# Fitting a nanobody to the helical face of HPr

An arginine stands out at this site on HPr, a bacterial phosphocarrier protein, here from the Terrabacteria group. Its charged side chain borders a largely nonpolar helical surface of alanine, isoleucine and leucine.

Target sequence: MISGDVMVMNKSGLHARPAAMLVKTASDYKSTVNIEFNGRKGNAKSIIAVLALGVNNGARIKVSVDGEDEQAAFDAIIKLIETMKE

Starting nanobody: QVQLQESGGGLVQAGGSLRLSCAASGHTSGYNIRGWFRQAPGKEREFVGAIDWTDGDTSYADSVKDRFTISRDNAKNTVYLEMNNLKPEDTAVYYCAAFRADIDSGLDPDKLFYWGQGTQVTVSS

Modelled complex:
């Protein structure tokens, strides 16, 4: 299991298109991917769970990945979040 | 393609209620996450709530929990947002959305979700 914090700095946060792209990316991996924000935890492979977290611009979130491809999944998710432009 | 048509917006006094409707048409198969977003002037569009069409499970933003209820009518391919105890802070354009339930790397990024045109809700104090 790998976990780490990341700042969500894109304008819209994890809403709509950024959230859908996160789900799309996480779904490439066999590992379990979770996002934690303000004491709430959501499955990053579920669009409704990601949207319900309410992650806005400027939020600090925790990404947790557990599985056989966890390092690759973690790196991809962090890179996606750090490079989102919307 | 999915087409979404919102209706039911309007002006209401604080403490009042409104019910929004969103009728879906077109190729709606697989777009089973149906929900509502809102956009206040000068702000980004934000999540309000959604229903998973297959099992009826709902999720809501914390700011509207216990005041807003999402329901569906399968025969009409329509989702509803019942808004109670409205506050001036709820003033926004409300958009219906439909998302693919099975988002994976093979899906075209331009087909992950669709928006309706929006309906204005104004809550006066």
């Amino acid at each position: 299991m790998i976990s780490g914090d990341v700042m969500v700095m894109n304008k819209s946060g994890l809403h709509a298109r950024p959230a859908a792209m996160l789900v799309k990316t996480a779904s490439d991996y066999k590992s379990t991917v979770n996002i934690e924000f303000n004491g709430r935890k959501g499955n990053a492979k579920s669009i409704i769970a990601v949207l319900a977290l309410g992650v806005n611009n400027g939020a600090r979130i925790k990404v947790s990945v557990d599985g056989e491809d966890e390092q690759a999944a973690f790196d991809a998710i962090i890179k996606l979040i750090e490079t989102m432009k919307e | 393609q999915v087409q979404l048509q919102e209706s039911g917006g309007g002006l209401v006094q604080a403490g009042g209620s409104l019910r929004l409707s969103c009728a879906a048409s077109g190729h709606t198969s697989g777009y089973n996450i149906r929900g509502w977003f809102r956009q206040a002037p000068g702000k980004e569009r934000e999540f309000v709530g959604a229903i998973d069409w297959t099992d009826g499970d709902t999720s809501y933003a914390d700011s509207v929990k216990d005041r807003f209820t999402i329901s569906r009518d399968n025969a009409k391919n329509t989702v509803y947002l019942e808004m109670n105890n409205l506050k001036p802070e709820d003033t926004a354009v409300y958009y219906c959305a439909a998302f693919r339930a099975d988002i994976d790397s093979g899906l075209d990024p331009d087909k992950l979700f669709y928006w309706g045109q929006g309906t204005q809700v104004t809550v006066s104090s």

Every structure and every effect on binding described here came from computation, not experiment. Residues are numbered sequentially along each chain, not by an antibody scheme.

In the starting model, the nanobody's CDR3 lay along the target from A16 to D28, while its CDR1, CDR2 and framework covered target I47, I48, L51 and A52. Each step mutated the baseline, meaning the best design up to that point.

## CDR3 against the helices

Step 1 combined I103Q and S105K in CDR3. I103 had rested against target A20, V23, K24 and I47, with a backbone hydrogen bond to S27, and S105 had hydrogen-bonded to target K24 and D28. The pair appeared highly detrimental to predicted binding. No reliable pose emerged. A polar glutamine may have suited the nonpolar patch poorly, and a lysine may have been repelled by target K24, but neither was tested alone.

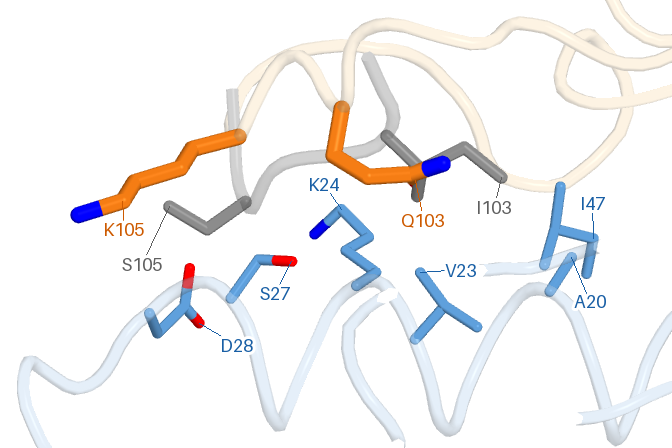
I103Q and S105K near target A20, V23, K24, S27, D28 and I47, with old side chains gray, new ones orange and target residues blue. The close-ups each come from a single predicted structure, whose polar contacts are dashed; the discussion ignores those that don't recur across predictions.

Step 2 replaced CDR3 aspartates through D104F and D110F. D104 had only grazed target K24 and S27, whereas D110 had formed a salt bridge with target R17. The mutations left the modelled hold on HPr far looser than the baseline's. The complex could not be placed with confidence. Losing the arginine's charge partner was a plausible cause, though either mutation could have been responsible.

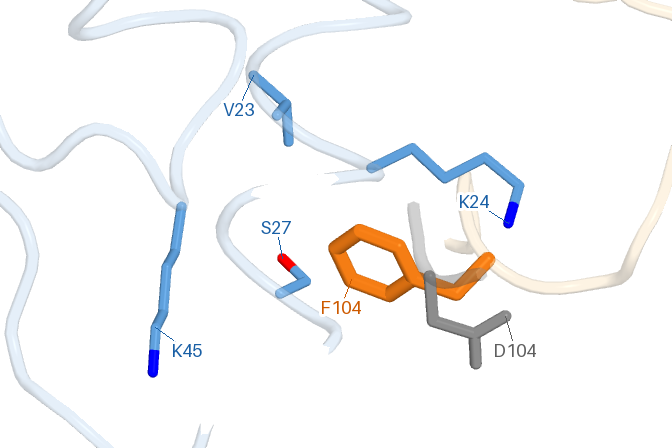
D104F near target V23, K24, S27 and K45.

Step 3 tried F99W, enlarging a CDR3 ring that sat among target A16, I47 and L51. On this prediction, the mutation would make binding much weaker. Without a trustworthy pose, there were no new contacts to explain why.

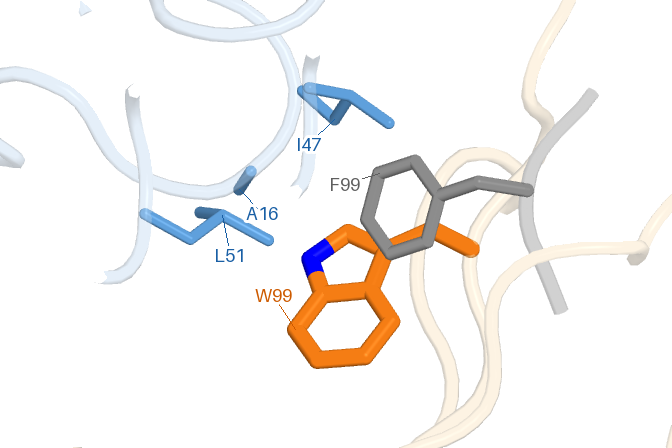
F99W among target A16, I47 and L51.

Step 4 made D104N, exchanging an acid for an amide at the fringe of target K24 and S27. Seemingly, the variant's computed affinity was far below the baseline's, and its pose was uncertain. So light a contact hardly explained the result, although the negative charge may have attracted target K24 or helped shape the loop. The starting design remained the baseline.

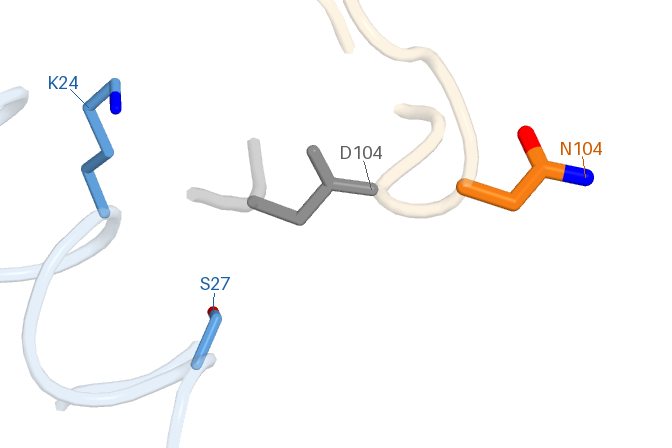
D104N, overlaid on the earlier design's pose, beside target K24 and S27.

## CDR2 and target I48

Step 5 introduced S59V in CDR2, where the serine had lain against target I48. The mutant was expected to bind more avidly than the baseline, and it was carried forward. V59 kept that contact and also reached target A52, which framework F47 ceased to touch. A small hydrocarbon side chain probably matched this nonpolar surface better than a hydroxyl did.

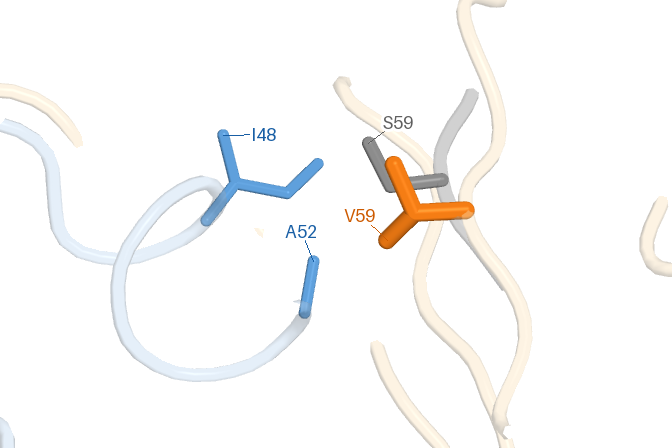
S59V beside target I48 and A52.

Step 6 tested A50M, lengthening another CDR2 residue that touched target I48. Per the model, binding moved sharply downward from the baseline, so alanine stayed. M50 contacted target I48 and L51, and binder F47 regained target A52. The added contacts brought no advantage, perhaps because the longer side chain crowded a closely fitted spot.

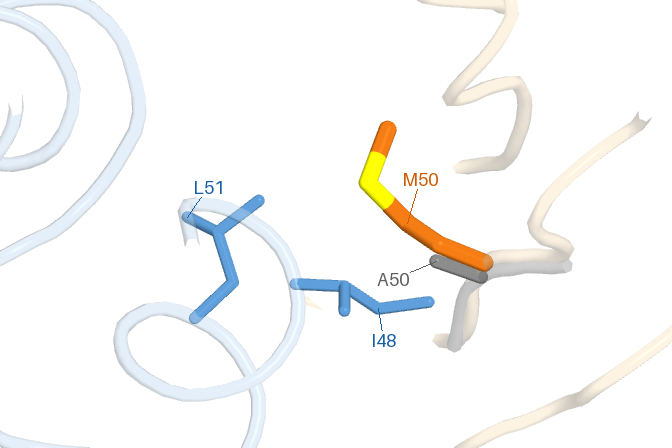
A50M beside target I48 and L51.

## The ends of CDR3 and the nonpolar center

Step 7 reversed a CDR3 charge with K111E. The lysine had made no lasting contact with HPr. The mutation appeared inconsequential for predicted binding and was not kept. The glutamate found no steady partner either, which probably explained the tolerance.

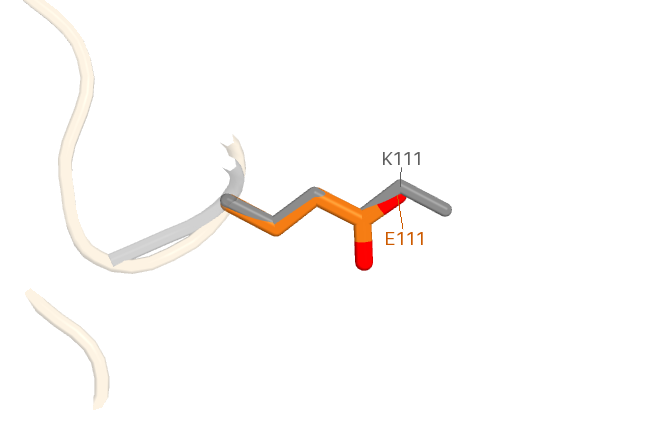
K111E, with no target residue near enough to draw.

Step 8 returned to F99W, now with V59 present. F99 had again been lying against target A16, I47 and L51. The mutation left the predicted hold on HPr tighter, and the variant became the baseline. W99 preserved those contacts and added a hydrogen bond to the backbone of target A16. Around it, binder F37 shifted from target L51 to H15, and binder P109 and L112 reached target M21. Binder A50 lost its packing against target I48, and I103 its bond to target S27.

Tryptophan offers a broad ring and a hydrogen-bond donor, and both may have helped. Yet the same mutation had fared badly in step 3, with only position 59 different. The contacts did not explain that dependence, but it showed that a prediction made in one background need not transfer to another.

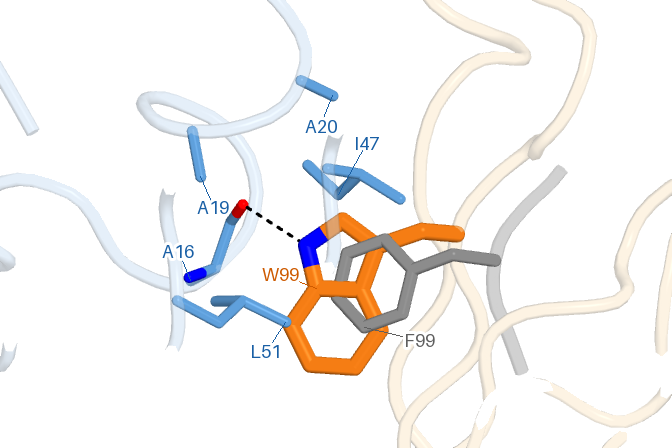
F99W among target A16, A19, A20, I47 and L51.

Step 9 paired the reversion W99F with L112Y in CDR3. W99 had bonded to target A16 within its nonpolar niche, and L112 had covered target A20, M21 and K24. On this prediction, the pair would make binding much weaker, and it was dropped. F99 retained the packing without the hydrogen bond, Y112 missed target M21, and binder P109 lost its backbone bond to target R17. Undoing step 8 probably contributed, leaving the tyrosine's share unknown.

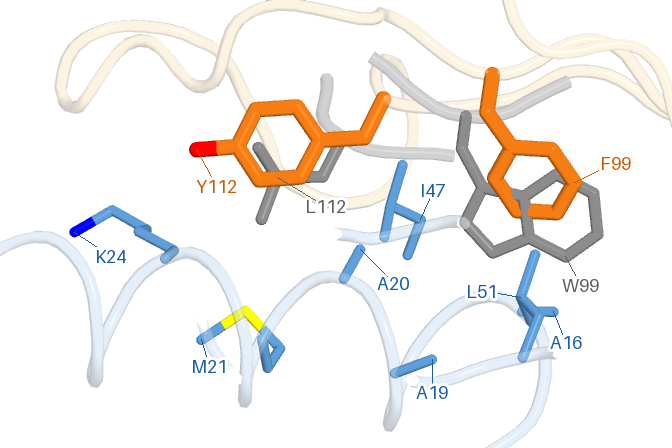
W99F and L112Y near target A16, A20, M21, K24, I47 and L51.

Step 10 combined the reversion V59S with P109I in CDR3. V59 had touched target I48 and A52, while P109 had met target M21 and made a backbone hydrogen bond to R17. The variant's predicted affinity seemed far lower than the baseline's, and neither mutation was retained. S59 only brushed the valine's former partners. I109 lay against target R17, A20 and M21 but lacked the bond, and framework F37 and F47 lost contact with target H15. Poorer CDR2 packing, a loop no longer stiffened by proline, or both could have been the cause.

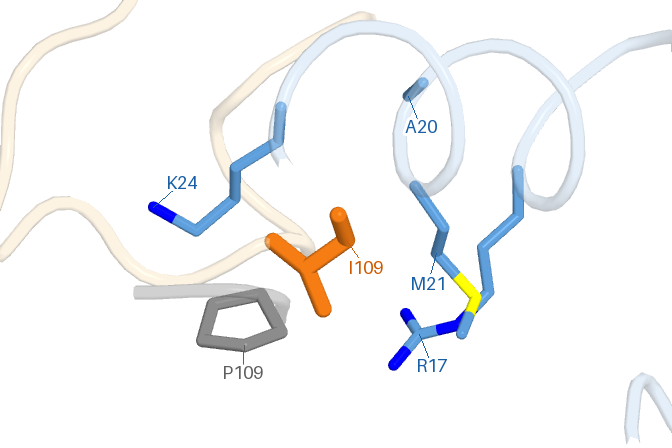
P109I near target R17, A20, M21 and K24.

Step 11 added a hydroxyl through F113Y, on a CDR3 ring that had leaned on target A16 and R17. The mutant was predicted to bind far less avidly than the baseline and was set aside. Y113 kept the same partners, but target A16 lost its hydrogen bond from binder W99 and its contact with binder F37. Accommodating the hydroxyl may have displaced these neighbors.

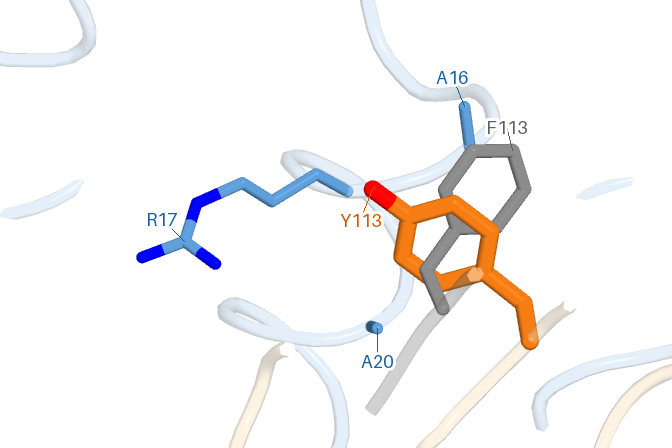
F113Y beside target A16, R17 and A20.

Step 12 tried W99R, replacing the ring that bonded to target A16 and nestled against I47 and L51. Per the model, binding fell steeply, so tryptophan stayed. No dependable pose was found. A flexible, positive side chain was presumably a poor match for a nonpolar niche close to target R17.

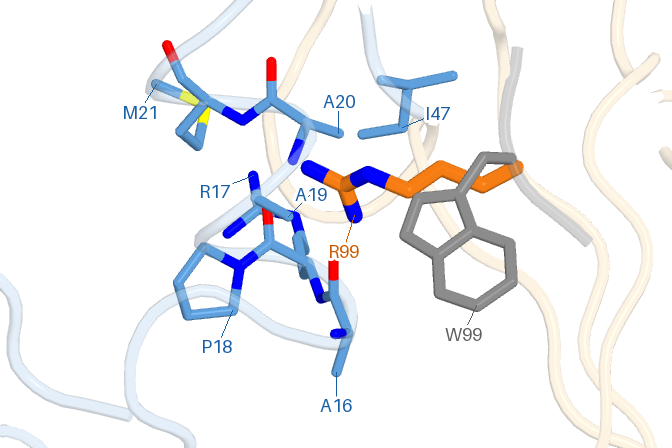
W99R, overlaid on the earlier design's pose, near target A16, R17, A19, A20 and I47.

## The flanks of the interface

Step 13 joined A50L in CDR2 to D110S in CDR3. A50 by then only skimmed target I48 and L51, and D110 still formed its salt bridge with target R17. The pair appeared severely detrimental to computed binding and was discarded. The arrangement of the complex was uncertain. Crowding at position 50 would agree with step 6, and a missing charge partner with step 2, but these effects could not be separated.

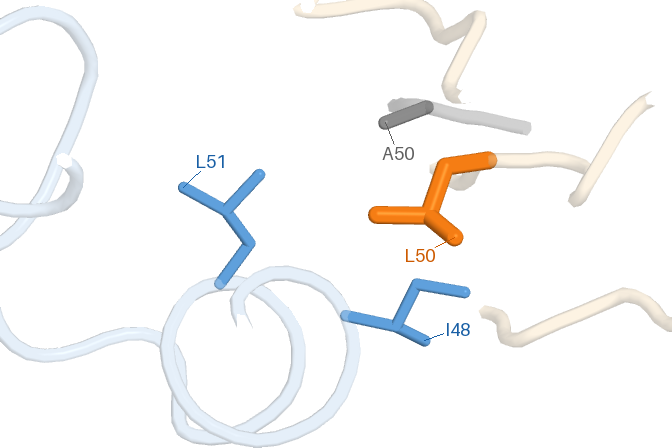
A50L beside target I48 and L51.

Step 14 made L107I at a CDR3 position in glancing contact with target K24. It left the modelled hold about as it was, and the baseline kept its leucine. The isoleucine touched that lysine just as lightly, so moving the side chain's branch probably altered little that HPr encountered.

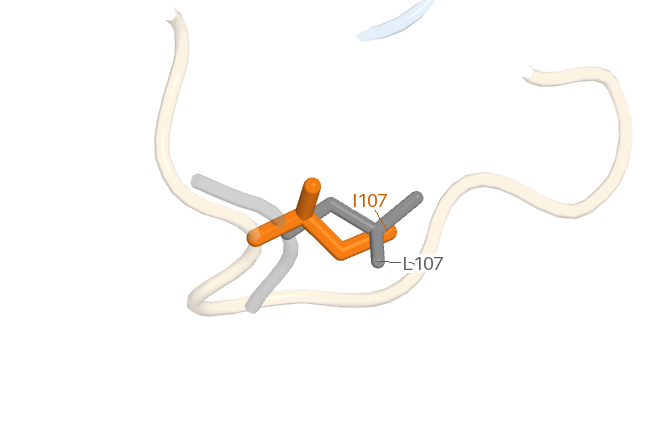
L107I, with no target residue close enough to be shown.

Step 15 combined A101D and I103F in CDR3. A101 had lacked a steady partner, while I103 had rested on target A20, V23 and K24. On this prediction, the pair would make binding stronger, and both mutations entered the baseline. D101 scarcely reached target I47, F103 lay against target V23 and K24, and binder F113 gained a backbone hydrogen bond to target R17. The new ring may have suited the valine and the lysine's hydrocarbon stem, or the aspartate may have adjusted the loop. Neither could be credited alone.

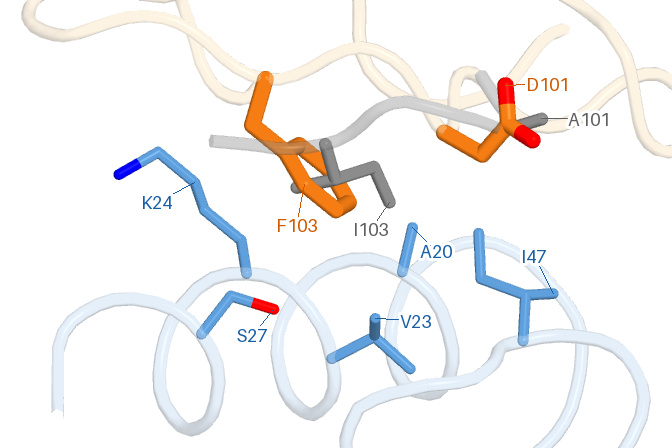
A101D and I103F near target A20, V23, K24, S27 and I47.

## Beside target A16 and R17

Step 16 tested F113M. The phenylalanine had pressed against target A16 and R17, with a backbone hydrogen bond to the latter. Seemingly, the variant's predicted affinity was lower than the baseline's, so it was not adopted. M113 kept the packing but not the bond. Binder D110 also lost a backbone bond to target R17, and W99 lost contact with target A20. A flexible chain probably braced this region less well than a ring.

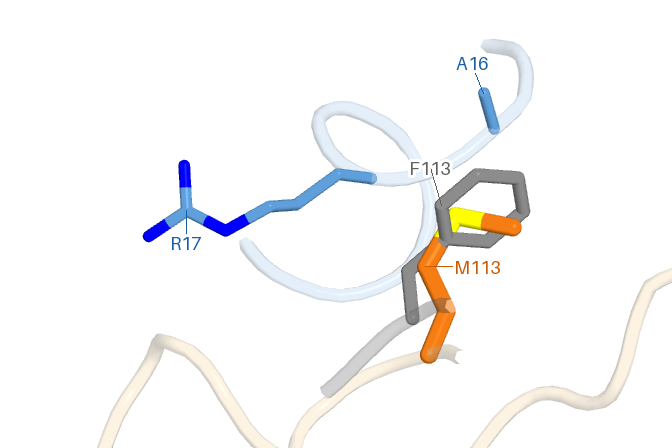
F113M beside target A16 and R17.

Step 17 tried F113W, enlarging the same ring against target A16 and R17. The mutant was expected to bind far less avidly than the baseline. W113 still touched those residues, but the losses seen with methionine recurred, and framework W115 parted from target A16, although binder I33 gained target I48. Taken with tyrosine and methionine, this suggested a space that fitted phenylalanine closely and was especially intolerant of extra bulk.

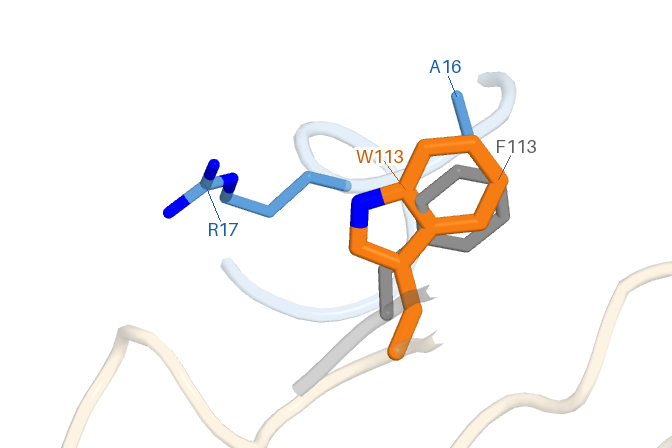
F113W beside target A16 and R17.

## The whole interface

The best design was the baseline from step 15, carrying S59V, F99W, A101D and I103F. Its predicted binding was far better than the starting nanobody's, and its interface was modelled with confidence.

Final sequence: QVQLQESGGGLVQAGGSLRLSCAASGHTSGYNIRGWFRQAPGKEREFVGAIDWTDGDTVYADSVKDRFTISRDNAKNTVYLEMNNLKPEDTAVYYCAAWRDDFDSGLDPDKLFYWGQGTQVTVSS

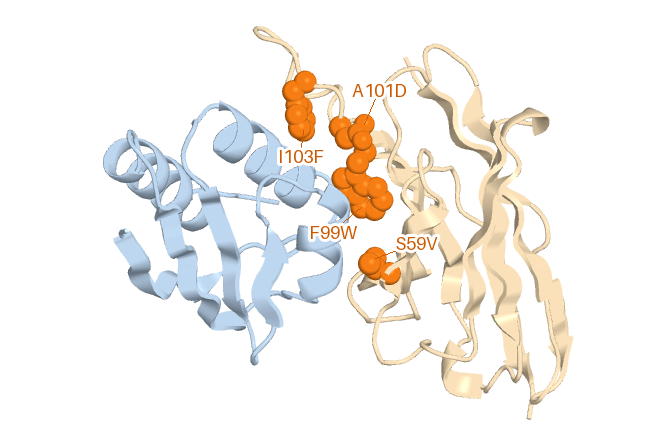
The final complex, with HPr pale blue, the nanobody pale orange and side chains that differ from the start as orange spheres.

The predictions favored a nonpolar center secured by hydrogen bonds. Binder position 59 suited a compact valine over target I48 and A52. With that valine present, position 99 suited tryptophan, which spanned target A16, A20, I47 and L51 and bonded to the A16 backbone. Position 113 suited phenylalanine, which joined P109 and D110 in backbone hydrogen bonds to target R17. F103 over target V23 and K24 was favored together with D101. The unmutated framework added aromatic packing around target H15, A16 and L51, and salt bridges from E44 and D62 to target K11 and R40, respectively.

The predictions argued against enlarging binder A50, placing arginine at 99, replacing F113 or, in the starting background, neutralizing D104. Mutations at binder positions 105, 109, 110 and 112, like glutamine at 103, fared badly but were tested only in pairs, so the case against each was less certain. The mutations tried at 107 and 111, which made little or no contact with HPr, left predicted binding about the same.